# Mutating a minibinder against a rose response regulator

The binder covered a mostly helical surface of a putative response regulator and RR-A-type transcription factor from Rosa, whose sequence here may represent a single domain. Along this surface, arginines and a lysine alternated with hydrophobic side chains. All structures and outcomes are model predictions, and experiments could show otherwise.

Target: MSFLVLRTPEVEQQKMMVGEKKIYALIVEDDRVTQMRHRMLLKRFKCESHVAGNGKEAIDLFRSGASFDVVLMDMEMPVMNGLEATKELRAMGFEGHIVGVTSRDLDFAKQVFNEAGADSCYEKPLTPEYVTSILQEINDN

Starting binder: QRRRRRRRRRRRRRKRERLARRLLRLVRRARRRRRGDRELREVYSLLEIALSDDVDDEDFEQLIQVLREIFRRHDRELYRLFLRILQ

Modelled complex:
């Protein structure tokens, strides 16, 4: 079992007092190997990450008060797919960065993720180059 | 106290590296039996990352659990070898 530090108002207040900034990422993905790949890759970029196994788990995390700077949203998942989850996060008022991640037709995925409220979309497997681009997108916002 | 923590971390790291190398060899054997298997290719890559970077105990333990599930599903002989490596 993985222990992930959830960002809360209390944690953010403490970090502001010591001047530390980190990118907090939510990985929404049902495949364990892909979850691990994303987690290990993000850790190399000094990002904190948390894993949700489907869209519903992601929504539940936000309802519980967790916040994230970026969401890596897989398109196809059981229970609640990535498009449904993206729309719901936006409806709940999440203004952070949402990045679609797909193993299918990238052009089509980009269109539907954009319509759902995502900021960008990348094809699997995620690479260090893609993470660099994602972090730049966050910084430019 | 600081010196004791450093020695313990180094010993744990060396143990992880030895284990990762043995597992890498086992996954390489599995890949030769199942050419083109996406799951085996990806875990091979993850093990290589674990050898080249300072991976913490938590991430390494999760990787071991993923490997356990993969070997349990795919190959009884390799699963036996995997369990023996963990002993």
């Amino acid at each position: 079992m993985s222990f992930l530090v959830l960002r809360t108002p209390e944690v953010e207040q403490q970090k502001m007092m010591v001047g530390e900034k980190k990118i907090y990422a939510l990985i929404v993905e049902d495949d364990r190997v892909t979850q691990m790949r994303h987690r290990m890759l993000l850790k190399r970029f000094k990002c904190e990450s948390h894993v949700a196994g489907n869209g519903k788990e992601a929504i539940d995390l936000f309802r519980s008060g967790a916040s994230f700077d970026v969401v890596l949203m897989d398109m196809e998942m059981p229970v609640m797919n990535g498009l449904e989850a993206t729309k719901e996060l936006r409806a709940m008022g999440f203004e952070g960065h949402i990045v679609g991640v797909t193993s299918r037709d990238l052009d089509f995925a980009k269109q539907v993720f954009n319509e759902a409220g995502a900021d960008s979309c990348y094809e699997k497997p995620l690479t260090p180059e893609y993470v660099t681009s994602i972090l730049q997108e966050i910084n430019d916002n | 106290q600081r010196r004791r923590r450093r020695r313990r971390r180094r010993r744990r790291r060396r143990k992880r590296e030895r284990l990762a190398r043995r597992l890498l060899r086992l996954v390489r054997r599995a890949r030769r039996r199942r050419r083109g298997d996406r799951e085996l290719r990806e875990v091979y890559s993850l093990l290589e990352i674990a050898l080249s970077d300072d991976v913490d105990d938590e991430d390494f333990e999760q990787l071991i659990q993923v490997l356990r599930e993969i070997f349990r599903r795919h190959d009884r002989e390799l699963y036996r070898l995997f369990l023996r490596i963990l002993q």

The 87-residue binder met the target with helix 2, helix 3 and the loop between them. Its L46 and I49 lay against target M36, R37 and M40, while its D53, D56, D59 and E69 formed salt bridges among target R32, R39, K43 and R44. This design served as the first lead.

## Trial 1: A50R, D53A, D56L, L63F

The predicted effect of A50R, D53A, D56L and L63F on binding was a large reduction. No reliable complex emerged. Binder D53 and D56 had paired with target R44 and K43, while A50 and L63 had grazed M40 and M36. Lost charge pairing or added bulk could have been responsible, but the mutations could not be separated.

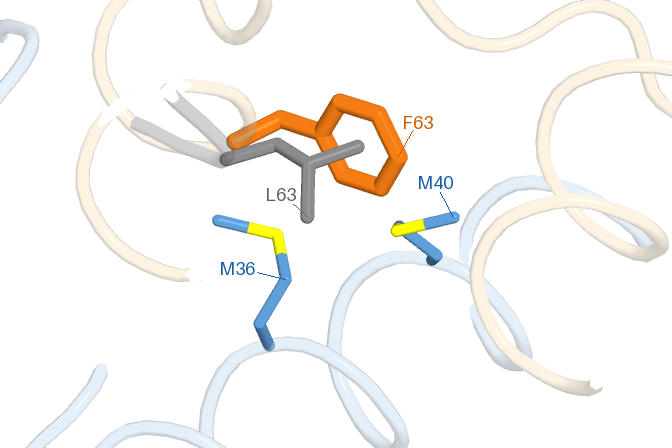
Binder L63F near target M36 and M40, with the old side chain gray, the new one orange and target residues blue. Throughout, dashed lines are the polar contacts of just the one model drawn; the discussion ignores those that don't recur across predictions.

## Trial 2: D53T

The sequence containing D53T was predicted to bind more tightly, and became the current lead. This binder loop position gave up its salt bridge to target R44 and instead packed against both K43 and R44. Binder I49 gained packing on R37 and L41, and S52 a hydrogen bond to R44, although R38 lost its salt bridge to D31 and V43 left V33. Lysine and arginine have long nonpolar stems, which threonine's methyl group may have suited.

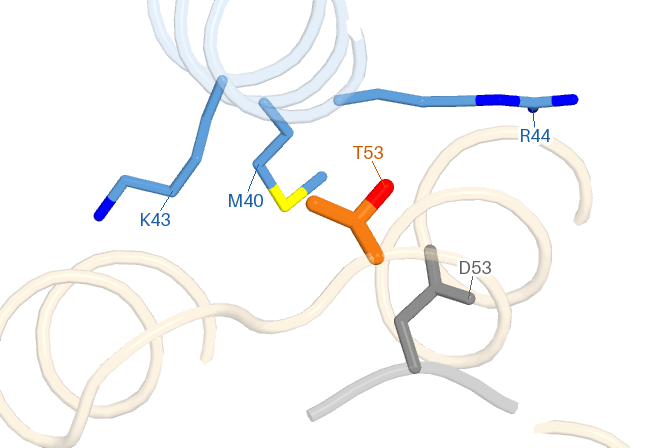
Binder D53T with target M40, K43 and R44.

## Trial 3: E58V

With E58V on the binder, computed affinity roughly matched the current lead, which was retained. The glutamate in helix 3 had no consistent partner. Valine reached target F3, but this peripheral hydrophobic contact apparently added little.

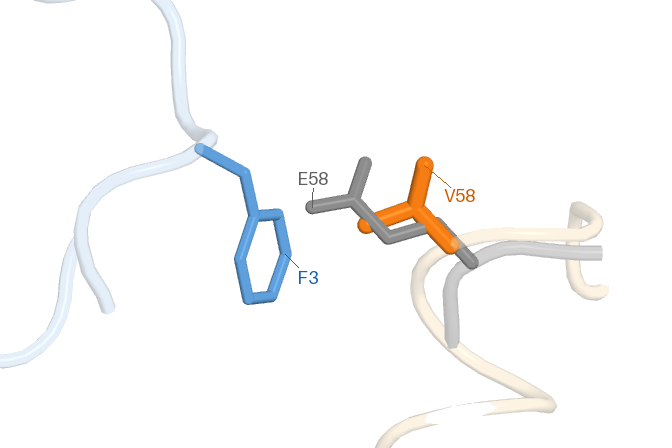
Binder E58V beside target F3.

## Trial 4: E42F, L63I, Q65I, V66W

When the binder took on E42F, L63I, Q65I and V66W, the complex was predicted to form far less readily. The variant had no dependable placement and was dropped. Binder L63 and V66 had packed on target M36, R32 and V33, while E42 and Q65 had only brushed V33 and R32. Large rings may have crowded this end of the site, though no single mutation could be blamed.

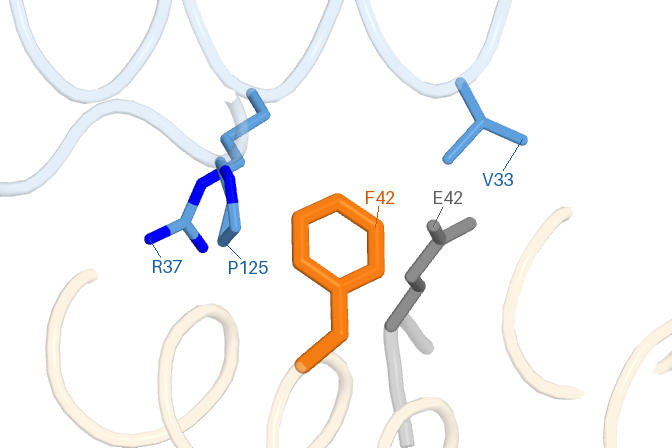
Binder E42F with target V33, R37 and P125.

## Trial 5: Q62E, E69D

The Q62E, E69D variant was expected to bind about as well as the current lead, and was not adopted. In helix 3, E62 turned glutamine's faint contacts into packing on target M36 and a salt bridge with R39. The shorter D69 kept the bridge to R32. Nearby hydrophobic contacts were reshuffled, and the new charge pair brought no evident net gain.

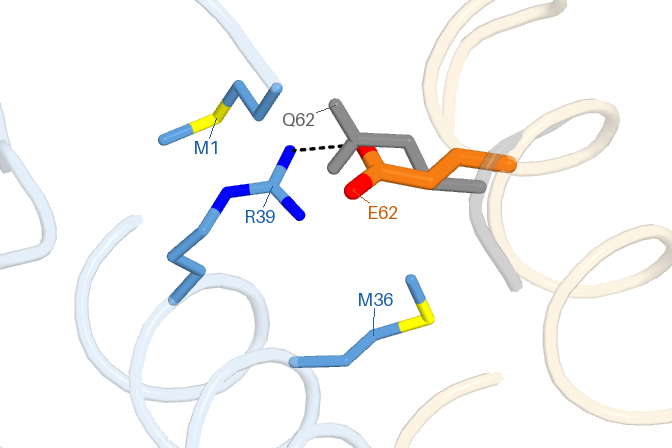
Binder Q62E with target M1, M36 and R39.

## Trial 6: E58F, D59Q

All told, the E58F, D59Q variant bound far more weakly in the model, and was discarded. Binder F58 only skimmed target R39. D59 had formed salt bridges with R39 and K43, whereas neutral Q59 offered K43 a hydrogen bond and packing. Losing the negative charge was a plausible cause, but a contribution from phenylalanine could not be excluded.

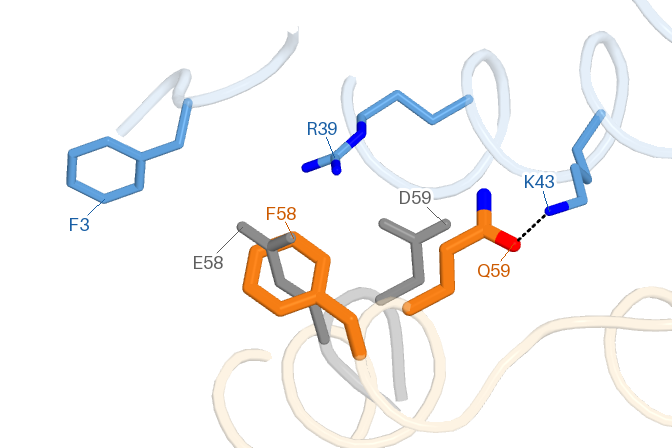
Binder D59Q and E58F with target F3, R39 and K43.

## Trial 7: D59E

The predicted effect of D59E was about neutral, so the current lead stayed. The longer acid kept the salt bridge to target K43 and packed on it, but let go of R39. Binder D54 gained a backbone hydrogen bond to K43, while D56 lost its bridge there. Position 59 appeared to accept either length of acid.

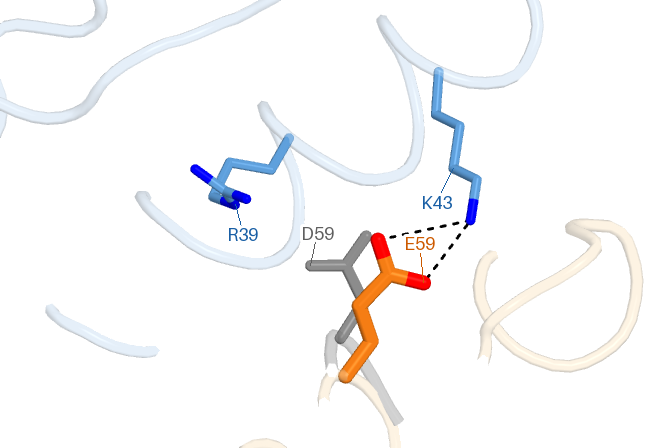
Binder D59E with target R39 and K43.

## Trial 8: T53V, D59E, Q65E, V66I

The sequence containing T53V, D59E, Q65E and V66I was predicted to bind more tightly, and all four entered the current lead. Binder V53 packed on target R44, where threonine had also reached K43. E59 kept the K43 bridge and exchanged R39 for packing on M40 and K43. I66 stayed on R32 and traded V33 for M36, while E65 had no lasting contact.

Elsewhere, binder Q62 gained a hydrogen bond to R39, and D54 a backbone hydrogen bond to K43. Better nonpolar fit may have helped. Since D59E alone had been neutral, the gain probably needed at least one of the other mutations.

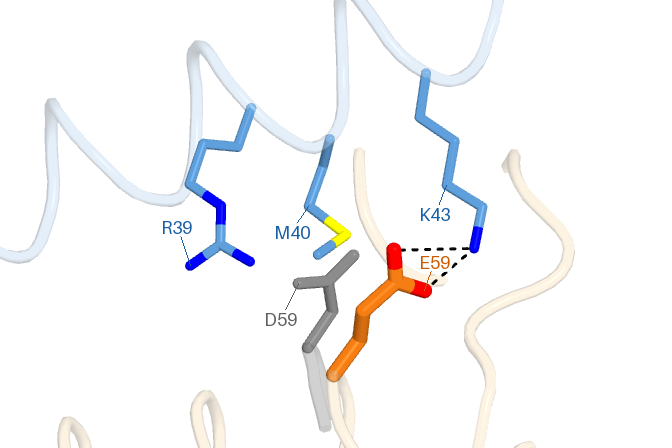
Binder D59E with target R39, M40 and K43.

## Trial 9: I66Y

With I66Y on the binder, computed affinity decreased, and isoleucine was kept. It had packed on target R32 and M36, whereas tyrosine packed only on V33. Binder L46 also lost V33, and the distant S52 lost its hydrogen bond to R44. The ring probably fitted this spot poorly and shifted the binder, consistent with the tryptophan variant in trial 4.

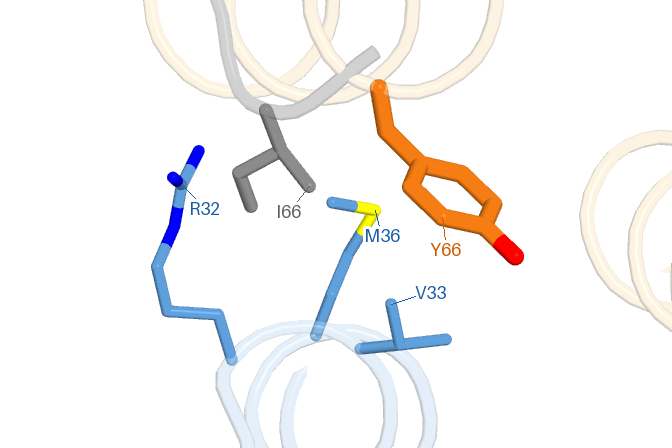
Binder I66Y with target R32, V33 and M36.

## Trial 10: D54A

After D54A, the complex was predicted to form less readily, and the mutation was set aside. The binder's loop lost its backbone hydrogen bond to target K43, and S52 lost both its hydrogen bond and its packing with R44. Alanine has the same backbone groups, so aspartate may have acted indirectly, by shaping the loop or adding negative charge near a basic surface.

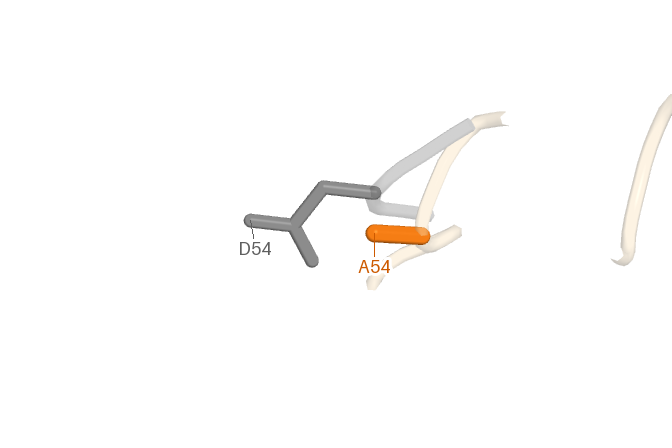
Binder D54A, with no target residue close enough to be drawn.

## Trial 11: S52T

The S52T variant was expected to bind more tightly than the current lead, and replaced it. At the end of binder helix 2, threonine kept serine's packing on target R44 but not its hydrogen bond. The added methyl group may have improved the local fit, although the contacts alone did not explain the gain.

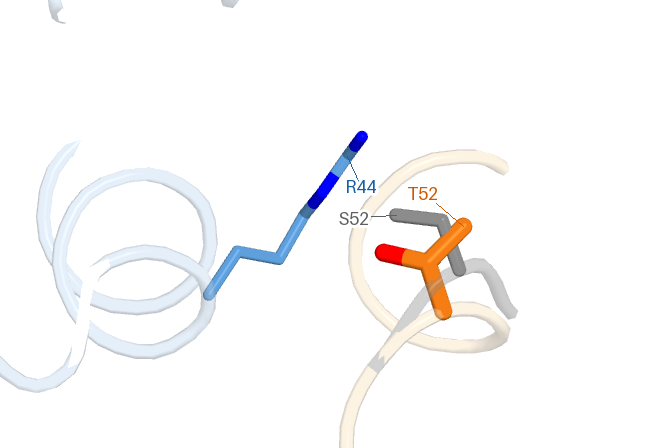
Binder S52T beside target R44.

## Trial 12: L46Y, T52W, I66E, I70Y

Overall, the variant with L46Y, T52W, I66E and I70Y bound far more weakly in the model. It could not be placed with confidence and was dropped. Binder L46 had rested on target V33, M36 and R37, T52 on R44, and I66 on R32 and M36, with I70 just reaching V33. Added rings and an acid beside methionine could each have disturbed this packing.

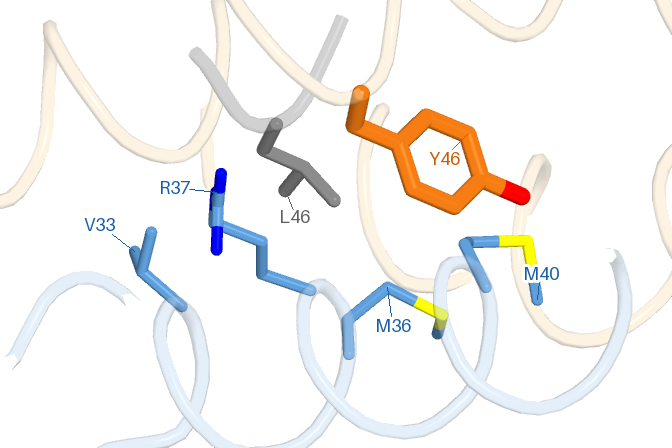
Binder L46Y, laid onto the earlier design's pose, with target V33, M36, R37 and M40.

## Trial 13: Q62R

The predicted effect of Q62R on binding was a reduction, so glutamine remained. Arginine packed on target F3 and M36, but replaced the hydrogen bond to R39 with a nearby like charge. Repulsion probably outweighed the packing, which agreed with the tolerance of glutamate here in trial 5.

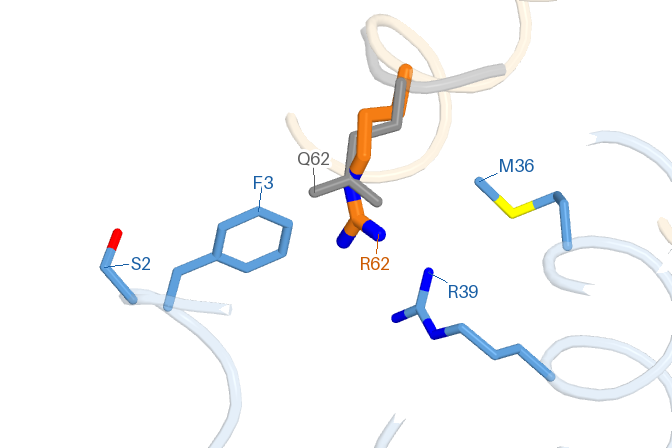
Binder Q62R with target S2, F3, M36 and R39.

## Trial 14: E42F, L46F, A50E, L63Q

The sequence containing E42F, L46F, A50E and L63Q was predicted to bind far more loosely, and was rejected. No trustworthy binding arrangement was found. E42F removed an acid near target D31, but any relief was outweighed. L46F enlarged the binder residue lying on V33, M36 and R37, while A50E and L63Q put polar groups at positions bordering M40 and M36. Crowding and burial of polar atoms were both possible causes.

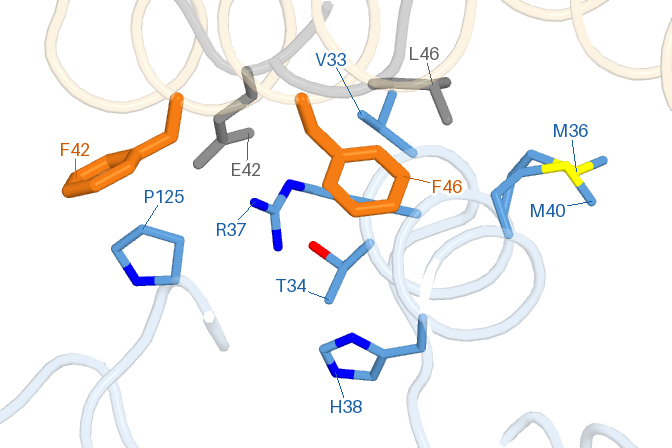
Binder L46F and E42F, laid onto the earlier design's pose, with nearby target residues including V33, M36, R37 and M40.

## Trial 15: A20L, I49V

With A20L and I49V on the binder, computed affinity increased, and both joined the current lead. Position 20, in helix 1, had no stable target contact before or after. V49 packed on target R37, M40 and L41, just as isoleucine had. The contacts therefore left the gain unexplained, and neither mutation could be credited alone.

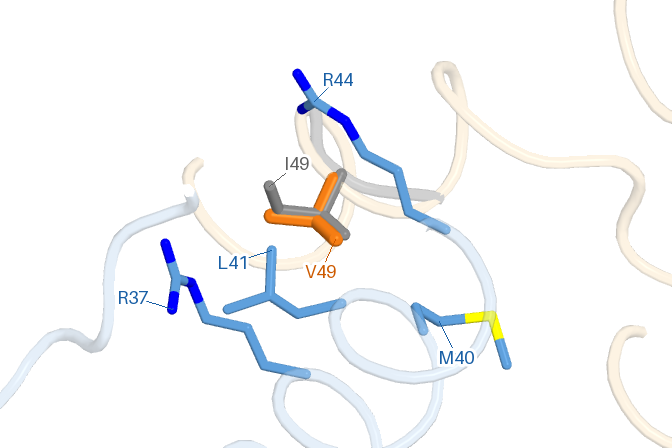
Binder I49V with target R37, M40, L41 and R44.

## Trial 16: E59Q, I66R

When the binder took on E59Q and I66R, the complex was predicted to form far less readily, and the current lead stood. Q59 lost the salt bridge to target K43 and retained only glancing contacts. R66 still packed on R32 and M36, but left V33 and brought positive charge close to R32. The hydrogen bonds from binder D54 and Q62 also disappeared. Both mutations plausibly worsened the charge match with this basic surface.

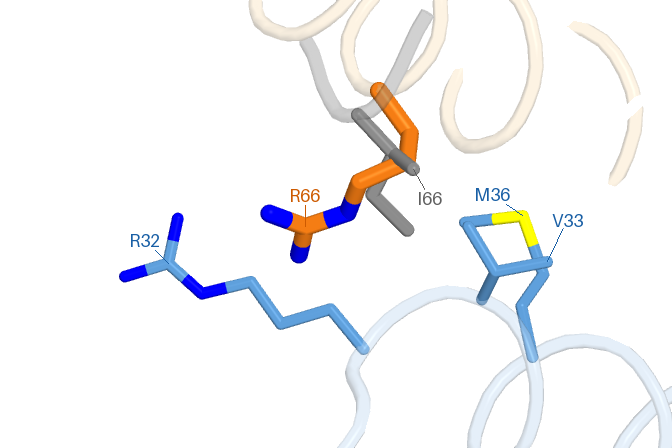
Binder I66R with target R32, V33 and M36.

## The final design

The best design came from trial 15 and carried A20L, I49V, S52T, D53V, D59E, Q65E and V66I. It was predicted to bind far better than the start, with a confidently modelled interface.

Final binder: QRRRRRRRRRRRRRKRERLLRRLLRLVRRARRRRRGDRELREVYSLLEVALTVDVDDEEFEQLIEILREIFRRHDRELYRLFLRILQ

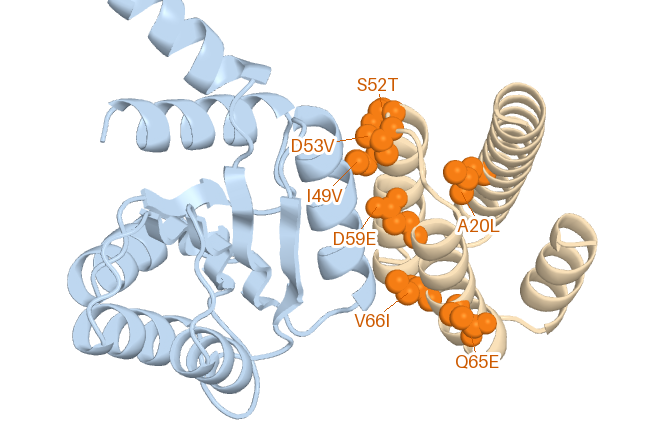
The final complex, with the target pale blue, the binder pale orange and side chains that differ from the start as orange spheres.

## What this target wants from a binder

The predictions favored aliphatic side chains along the middle of the site. Binder L46, V49 and I66 together covered target V33, M36, M40 and L41, along with R32 and R37. In the loop, threonine or valine at 53 suited K43 and R44 without needing a salt bridge. Threonine was also preferred over serine at 52, for unclear reasons.

Around this packing, the predictions favored an acid at binder position 59 to pair with target K43, glutamine or glutamate at 62 facing R39, and aspartate at 54, where the backbone met K43. Binder S45 also hydrogen-bonded to R37, but was never varied.

The clearest things to avoid were tyrosine at 66, arginine at 62 and alanine at 54, each of which weakened predicted binding by itself. Rings at 42 or 46, glutamine at 59, arginine at 66, and replacements at 50 or 63 appeared only in poorly performing combinations, so the case against each was less certain.